# Notebook: a nanobody against a DUF1801 domain-containing protein

The target was a DUF1801 domain-containing protein from the Terrabacteria group; the sequence used may be one domain of it. The binder was a nanobody of 119 residues. Both chains are numbered sequentially from their first residue.

Target sequence: MAGGKPAVTPEHILTGHTPEIVDLANQLRGLVRAAAAELAETAYPVWHAIGYRHPAAGYVCGIFPYADHLKVYFEHGRFLPDPAGVLEGDGQQTRYVRIQDEDELAAKAPALADLVTAGIGFKN

Starting nanobody: QVQLVESGGGLVQAGGSLRLSCGASGTIFSISIVGWYRQASGKQRELVASILATGATYYADSVKGRFTISRDNAKNTVYLQMNSLKPEDTAVYYCKARVRTGGPSEKYWGQGTQVTVSS

Co-folded model of the target and the binder:
């Protein structure tokens, strides 16, 4: 049988993670979709991530689950407004928001929604 | 001391509707994340729907389009409207919330309410 690949889903990316990480990831998926319903959600098994692409703006952000936290990476994060100071990292253009538990999700959710919107608007 | 109280469960025929409520009692400063979970007999508890303080919602694929989560901040109450119920929706439904009462926020679970959907 020539190698057909099974479809990879966000649920496949989350397989093997703790229930707490799975729940946080799914809540983050809801947050991203609420901020911008037009984003296309795709599982990226090589990155071990759930990524979001805008039809006009291209790749915007992704949810990266780890053993005890998640990072939401923003493709152009260095250039996005961050008045709440939630972006971290030293990448050439990427930045991320760390979410370790529901408290951090609750505290950072408004800033995350703003960053998704700003990421779509970024054209440079 | 905070307590979460679910209500609205019961027995319903397939295709019917129920509205679950989750109310917080006690002195509270804020409620941030609320989720509805369900546990069918012999299965793991699963997140069915959640709502953030921003209003952002999540739904499991098995209930999307049939269930709606909402919150009434004036009443400190969260609702789960369940339409087009199926026998596979039969489970004990729990609400979970993170609540701040003046110190760090803490996670609370309700006692659960039984939903039984007959064919």
């Amino acid at each position: 049988m020539a190698g057909g690949k099974p479809a990879v889903t966000p649920e496949h990316i989350l397989t093997g993670h703790t229930p707490e990480i799975v729940d946080l990831a799914n809540q983050l998926r809801g947050l991203v979709r609420a901020a911008a319903a037009e984003l296309a959600e795709t599982a990226y098994p090589v990155w071990h991530a759930i990524g979001y692409r805008h039809p006009a703006a291209g790749y915007v952000c992704g949810i990266f689950p780890y053993a005890d936290h998640l990072k939401v990476y923003f493709e152009h994060g260095r250039f996005l407004p961050d008045p709440a100071g939630v972006l971290e990292g030293d990448g050439q253009q990427t930045r991320y928001v760390r979410i370790q538990d529901e408290d951090e999700l609750a505290a950072k959710a408004p800033a995350l929604a703003d960053l998704v919107t700003a990421g779509i608007g970024f054209k440079n | 001391q905070v307590q979460l109280v679910e209500s609205g469960g019961g027995l319903v025929q397939a295709g019917g509707s129920l509205r679950l409520s989750c109310g917080a009692s006690g002195t509270i400063f804020s409620i941030s994340i609320v989720g509805w979970y369900r546990q069918a007999s012999g299965k793991q508890r699963e997140l069915v729907a959640s709502i953030l303080a921003t209003g952002a919602t999540y739904y499991a694929d098995s209930v999307k389009g049939r269930f709606t989560i909402s919150r009434d901040n004036a009443k400190n109450t969260v609702y789960l409207q369940m339409n087009s119920l199926k026998p596979e929706d039969t489970a004990v439904y729990y609400c979970k919330a993170r609540v701040r009462t003046g110190g760090p926020s803490e996670k609370y679970w309700g006692q659960g309410t039984q939903v039984t959907v007959s064919s």

Structures and binding outcomes alike were computed with a model; nothing was measured at the bench.

The site lay on helices of the target. One part was acidic, with Glu102 and Asp103; beside it ran a mostly apolar stretch of Leu105, Ala106, Ala109 and Pro110, with Leu31 also exposed. Asp23 and Asn26 offered polar contacts.

In the starting model, the binder's CDR1 placed Ile33 against target Glu102, Leu105 and Ala106. From CDR2, Leu52 lay on Leu31, Thr54 on Ala109 and Pro110, and Tyr58 on Asn26. In CDR3, Lys96 and Arg98 formed salt bridges to the acidic pair, and Ser105 hydrogen-bonded to Asp103. Framework residues Tyr37 and Leu47 met Asp23.

## Mutant 1: lysine in place of Tyr58

Were the binder to take on lysine in place of Tyr58, the result would be a large predicted loss of binding. Position 58 sits in CDR2, where the tyrosine ring had rested on target Asn26. The model could not place the lysine with confidence, so its new contacts are unknown. A likely reason is the loss of the aromatic surface, which a flexible, charged chain does not replace. The parent sequence stayed as it was.

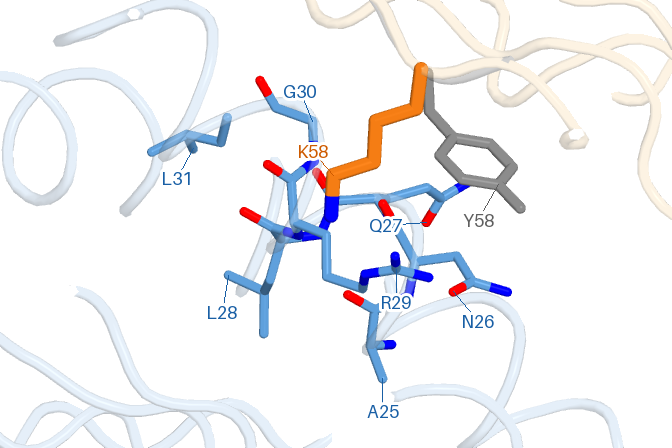
Close-up of lysine (orange) in place of Tyr58 (gray), laid onto the earlier design's pose, with target residues including Asn26, Arg29 and Gly30 in blue. Only one of the repeated predictions is pictured each time, with dashes for its possible hydrogen bonds; a bond that most other predictions lack is treated as absent in the text.

## Mutant 2: leucine in place of Ser32

With leucine in place of Ser32, the association of this binder with the target was predicted to improve. This CDR1 serine had only grazed target Ala106; the leucine packed against it. The gain plausibly came from apolar surface meeting apolar surface, where a small polar side chain had offered little. The replacement was carried forward, and Leu32 joined the parent sequence.

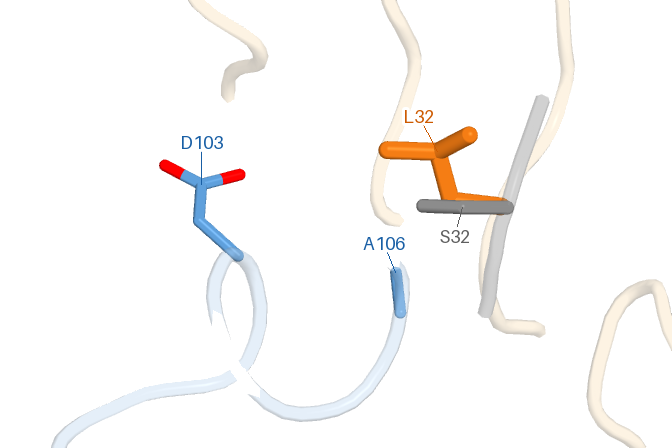
Close-up of leucine in place of Ser32, with target residues Asp103 and Ala106.

## Mutant 3: leucine in place of Arg98

Entry for leucine in place of Arg98. Predicted outcome: large gain of affinity. The CDR3 arginine had packed on target Glu102 and formed salt bridges with Glu102 and Asp103. Leucine gave up both salt bridges and packed on the same two residues. The contact list alone does not explain so large a gain. One possible inference is that burying the arginine's charge had cost more than its salt bridges returned. Leu98 was carried forward.

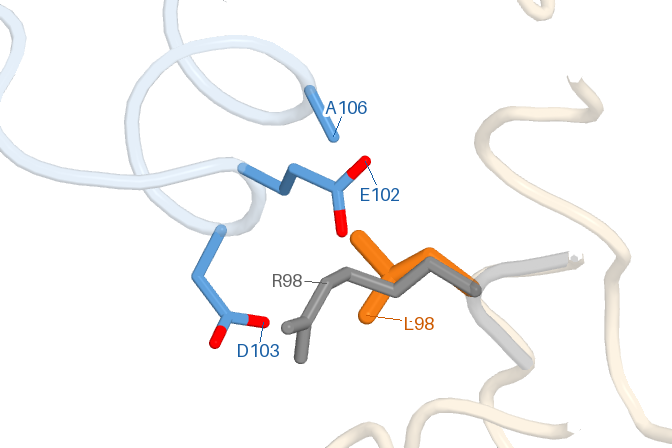
Close-up of leucine in place of Arg98, with target residues Glu102, Asp103 and Ala106.

## Mutant 4: phenylalanine in place of Leu98, tyrosine in place of Gly102

Were the binder to take on phenylalanine in place of Leu98 together with tyrosine in place of Gly102, the result would be a predicted loss of binding. Both positions are in CDR3. Phe98 kept the contacts with target Glu102 and Asp103 and added Ala106, while position 102 had no steady target contact before or after. Elsewhere, binder Tyr37 packed on Asp23, but Ser105 lost its hydrogen bond to Asp103. That lost bond may have contributed; the pair does not show which replacement was responsible. The parent sequence was kept.

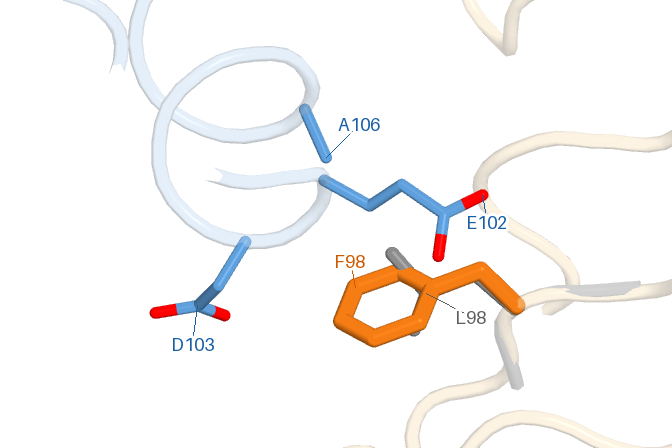
Close-up of phenylalanine in place of Leu98, with target residues Glu102, Asp103 and Ala106.

## Mutant 5: valine in place of Thr57, threonine in place of Ser105

With valine in place of Thr57 and threonine in place of Ser105, the association of this binder with the target was predicted to hold about level. In CDR2, position 57 touched target Gly30 only lightly with either side chain. In CDR3, Thr105 kept the hydrogen bond to Asp103, as might be expected, since serine and threonine both carry a hydroxyl. Binder Lys64 also came near target Arg29, a pairing of like charges, without a visible penalty overall. Neither replacement was carried forward.

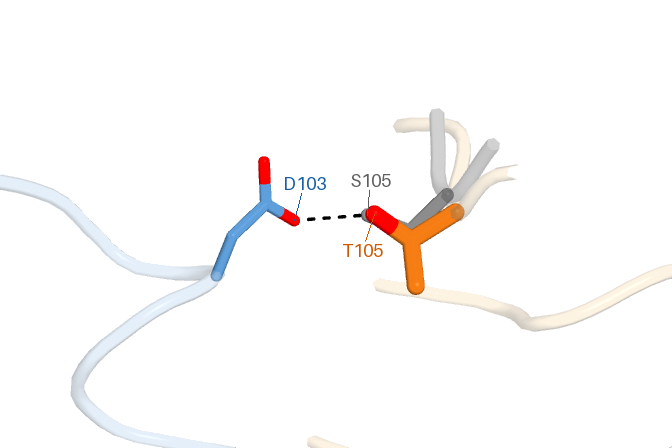
Close-up of threonine in place of Ser105, with target residue Asp103.

## Mutant 6: aspartate in place of Ser30, valine in place of Thr54

Entry for aspartate in place of Ser30 with valine in place of Thr54. Predicted outcome: gain of affinity. Position 30, in CDR1, made no steady target contact before or after. Val54, in CDR2, packed on target Ala109 and Pro110 just as the threonine had. In CDR3, binder Lys107 gained a salt bridge with Glu102. Valine's apolar surface plausibly suited the alanine and proline better, but the two replacements were never separated, so the credit remains open. Both were carried forward.

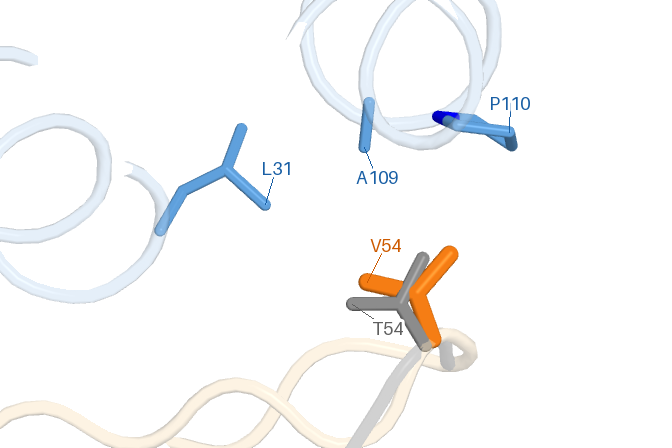
Close-up of valine in place of Thr54, with target residues Leu31, Ala109 and Pro110.

## Mutant 7: leucine in place of Ser50, isoleucine in place of Thr57

Were the binder to take on leucine in place of Ser50 and isoleucine in place of Thr57, the result would be a large predicted loss of binding. Both are CDR2 positions that had made only light contact, Ser50 with target Gln27 and Thr57 with Gly30. The model placed neither new side chain confidently, so the contacts cannot explain the loss. Larger apolar groups may have fitted poorly here, though which one mattered is unknown. The parent sequence stayed unchanged.

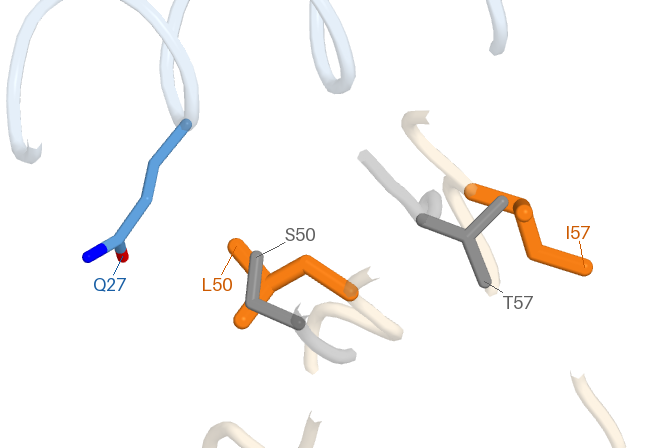
Close-up of leucine in place of Ser50 and isoleucine in place of Thr57, with target residue Gln27.

## Mutant 8: tyrosine in place of Thr57

With tyrosine in place of Thr57, the association of this binder with the target was predicted to deteriorate. The new ring, like the threonine, only brushed target Gly30. Meanwhile, neighboring binder Leu52 lost its packing on Leu31. The tyrosine's bulk may have disturbed that contact while earning little of its own. The replacement was dropped.

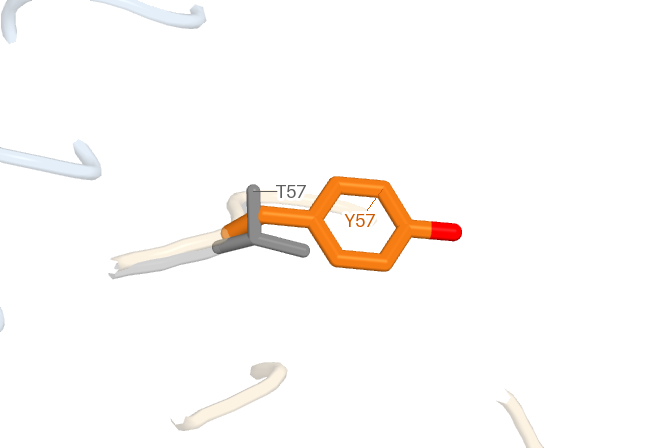
Close-up of tyrosine in place of Thr57, with no target residue close enough to be drawn.

## Mutant 9: arginine in place of Leu98

Entry for arginine in place of Leu98. Predicted outcome: loss of affinity. This restored the starting side chain in the newer background. Arg98 formed salt bridges with target Glu102 and Asp103 and packed on Asp103, but Lys107 lost its salt bridge with Glu102. The two positive side chains may have competed for the same acidic residue. Leu98 was retained.

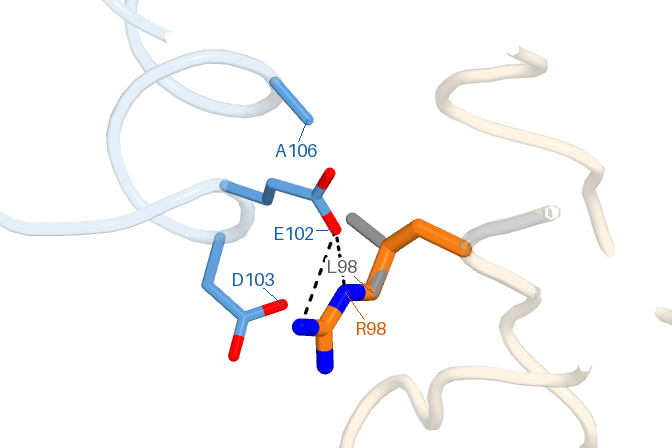
Close-up of arginine in place of Leu98, with target residues Glu102, Asp103 and Ala106.

## Mutant 10: tyrosine in place of Val54

Were the binder to take on tyrosine in place of Val54, the result would be a large predicted loss of binding. The CDR2 valine had packed on target Ala109 and Pro110; the tyrosine kept only Ala109. Binder Leu52 and Ala56 both lost their packing on Leu31, and Lys107 lost its salt bridge with Glu102. The larger ring was probably too bulky for this spot. Val54 stayed.

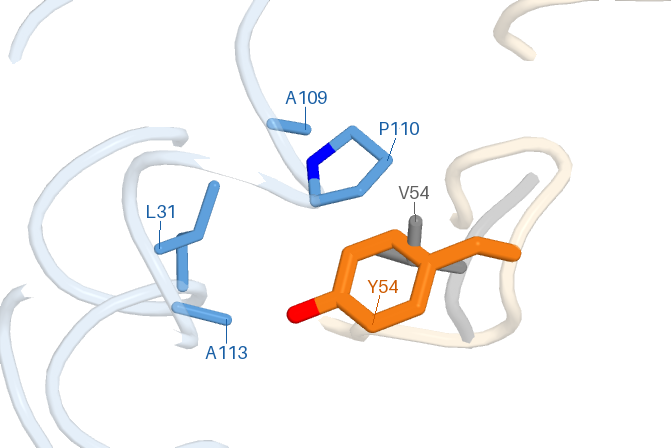
Close-up of tyrosine in place of Val54, with target residues Leu31, Ala109, Pro110 and Ala113.

## Mutant 11: valine in place of Leu32

With valine in place of Leu32, the association of this binder with the target was predicted to deteriorate greatly. Valine still packed on target Ala106, but the salt bridge between binder Lys107 and Glu102 disappeared. Valine is shorter than leucine and may have covered less of the apolar surface, although the contacts do not fully account for so large a drop. Leu32 was kept.

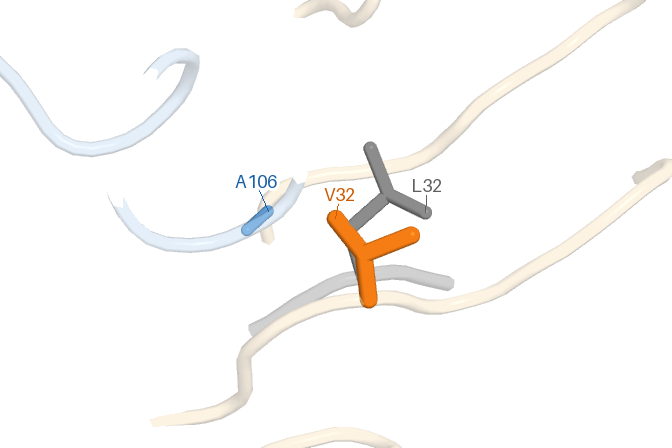
Close-up of valine in place of Leu32, with target residue Ala106.

## Mutant 12: phenylalanine in place of Tyr58, phenylalanine in place of Leu98

Entry for phenylalanine in place of both Tyr58 and Leu98. Predicted outcome: large loss of affinity. In CDR2, Phe58 still packed on target Asn26 but lost the hydrogen bond that Tyr58 had made to it, phenylalanine having no hydroxyl. In CDR3, Phe98 again added Ala106 to its contacts, and Ser105 again lost its hydrogen bond to Asp103. Losing two polar contacts may have hurt, but the share due to each replacement cannot be told. The parent sequence was unchanged.

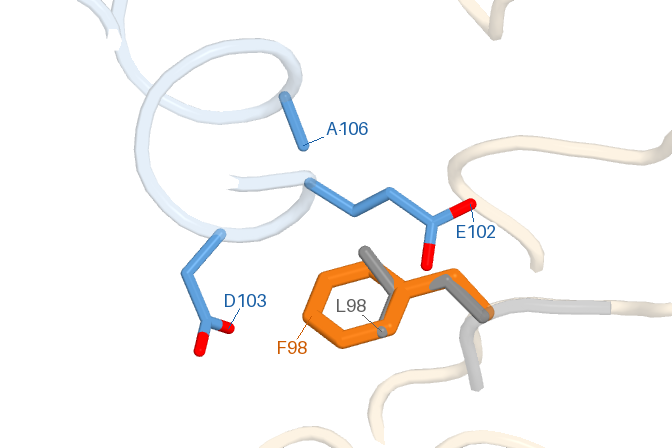
Close-up of phenylalanine in place of Leu98, with target residues Glu102, Asp103 and Ala106.

## Mutant 13: threonine in place of Ser105

Were the binder to take on threonine in place of Ser105, the result would be almost no predicted change in binding. Tested alone, Thr105 kept the CDR3 hydrogen bond to target Asp103. The shared hydroxyl probably explains why the two were interchangeable. Serine remained in the parent sequence.

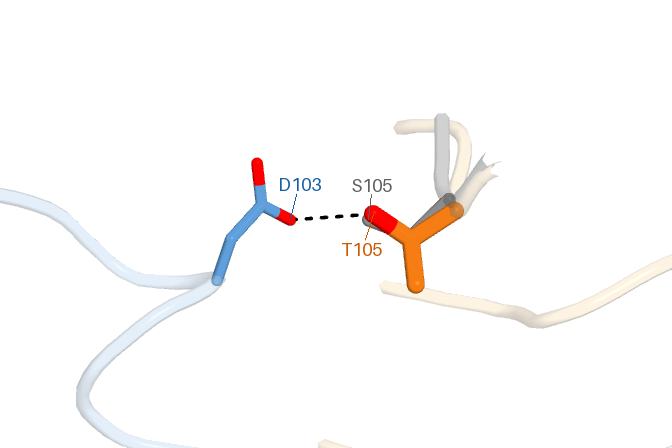
Close-up of threonine in place of Ser105, with target residue Asp103.

## Mutant 14: tryptophan in place of Tyr58

With tryptophan in place of Tyr58, the association of this binder with the target was predicted to improve. The hydrogen bond to target Asn26 was lost, but the tryptophan packed on both Asn26 and Gly30, and binder Ser50 now packed on Gln27. The broader aromatic surface plausibly outweighed the missing polar contact. Trp58 was carried forward.

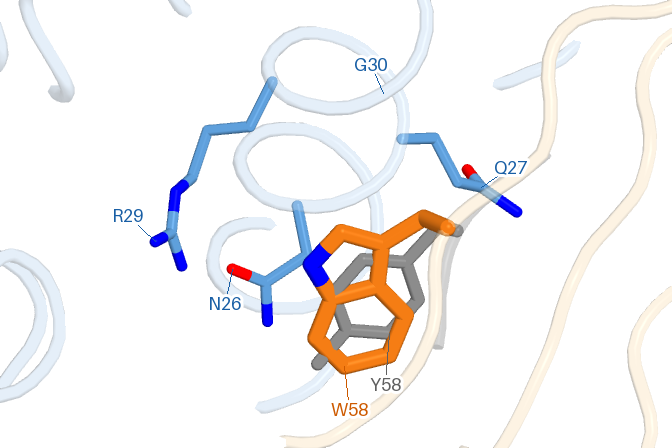
Close-up of tryptophan in place of Tyr58, with target residues Asn26, Gln27, Arg29 and Gly30.

## Mutant 15: asparagine in place of Leu32, phenylalanine in place of Leu52

Entry for asparagine in place of Leu32 with phenylalanine in place of Leu52. Predicted outcome: loss of affinity. In CDR1, Asn32 still packed on target Ala106. In CDR2, Phe52 reached Gln27, Leu31, Leu105 and Ala109, where leucine had met only Leu31, and Leu47 gained Gln27. Against this, Tyr37 lost its hydrogen bond to Asp23, Ser50 its contact with Gln27, and Val54 its contact with Ala109. A polar asparagine may suit Ala106 less well, but the pair leaves the cause unresolved. Neither was kept.

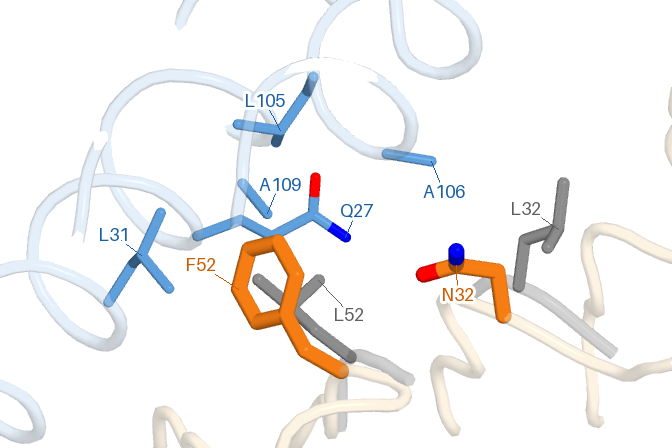
Close-up of phenylalanine in place of Leu52 and asparagine in place of Leu32, with target residues Gln27, Leu31, Leu105, Ala106 and Ala109.

## Mutant 16: phenylalanine in place of Ala56

Were the binder to take on phenylalanine in place of Ala56, the result would be a large predicted loss of binding. The small CDR2 alanine had packed on target Leu31; phenylalanine spread over Leu31, Ala34, Ala109 and Ala113. Leu47 gained Gln27, and the Trp58 side chain hydrogen-bonded to the backbone of Asn26. Yet Leu52 lost Leu31 and Val54 lost Ala109. The large ring probably displaced its neighbors. Ala56 stayed.

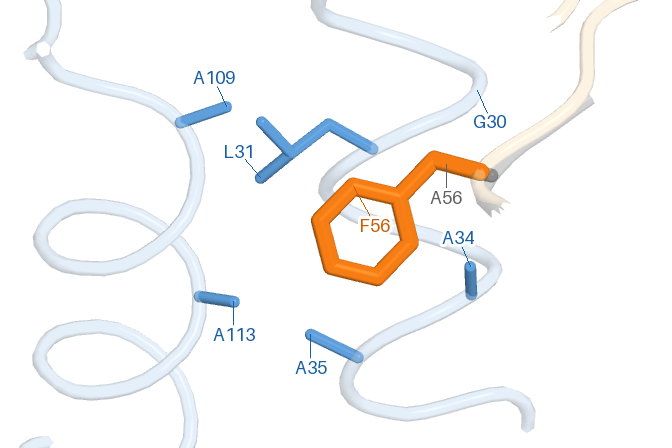
Close-up of phenylalanine in place of Ala56, with target residues including Leu31, Ala34, Ala109 and Ala113.

## Mutant 17: asparagine in place of Lys107

With asparagine in place of Lys107, the association of this binder with the target was predicted to deteriorate greatly. The CDR3 lysine had formed a salt bridge with target Glu102. The modelled binder shifted on the target, and the Asn107 side chain instead hydrogen-bonded to the backbone of Ile120 and Lys123 and packed on Gly121. Ser50 lost Gln27, and Leu98 lost Asp103. Asparagine is uncharged and could not replace the salt bridge, a likely part of the loss. Lys107 was retained.

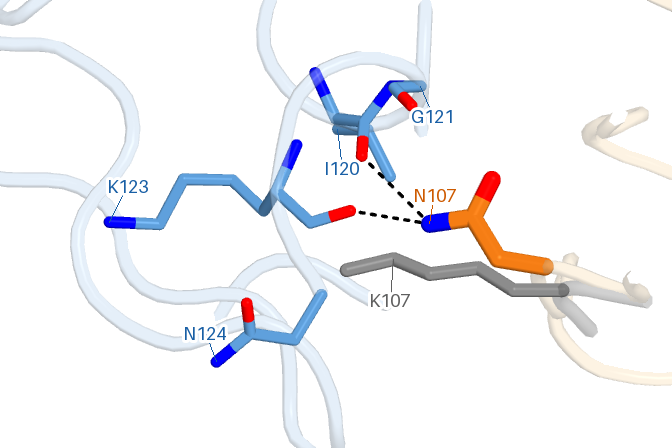
Close-up of asparagine in place of Lys107, with the old binder laid onto the new pose and target residues Ile120, Gly121, Lys123 and Asn124.

## The final design

The overall best was the parent sequence after mutant 14, carrying Asp30, Leu32, Val54, Trp58 and Leu98. It was predicted to bind far better than the starting nanobody.

Final nanobody: QVQLVESGGGLVQAGGSLRLSCGASGTIFDILIVGWYRQASGKQRELVASILAVGATWYADSVKGRFTISRDNAKNTVYLQMNSLKPEDTAVYYCKALVRTGGPSEKYWGQGTQVTVSS

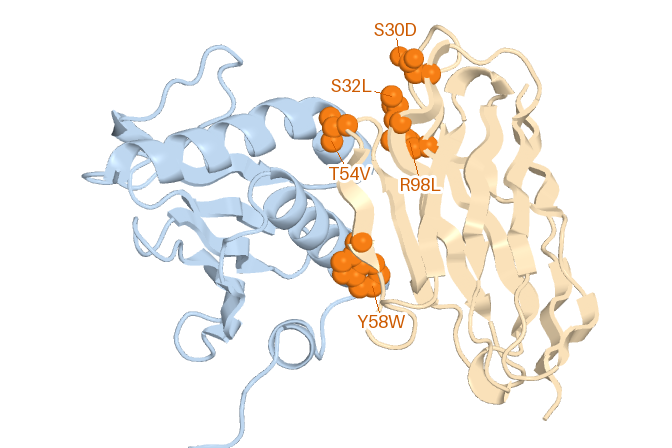
The whole final complex, with the target in pale blue, the binder in pale orange and the side chains that differ from the start as orange spheres.

## What this target wants from a binder

The predictions favor apolar side chains of the right size over the target's alanine-rich stretch. At position 32, leucine was preferred to serine and valine; asparagine also lost, but only alongside another change. At 54, valine was far better than tyrosine, while its advantage over threonine was seen only together with Asp30, which itself touched nothing steadily.

Position 58 favors a broad aromatic: tryptophan over tyrosine, and tyrosine far over lysine. Phenylalanine there was tested only in a losing pair. Nearby, small residues are the safer choice. Ala56 should not become phenylalanine, tyrosine at 57 was unfavorable, and enlarging Ser50 looks risky, though that was tried only with a change at 57.

Near Glu102 and Asp103, more positive charge was not simply better. Leucine beat arginine at 98 in both backgrounds, whereas replacing Lys107 with asparagine was costly. Phenylalanine at 98 appeared only in losing pairs. At 105, either serine or threonine serves, each keeping the hydrogen bond to Asp103.

Ile33, Tyr37, Leu47 and Lys96 also make contacts in the final model but were never varied, so their importance is presumed. More contacts did not guarantee a better prediction: a bulky replacement could gain several and still lose if its neighbors gave up theirs.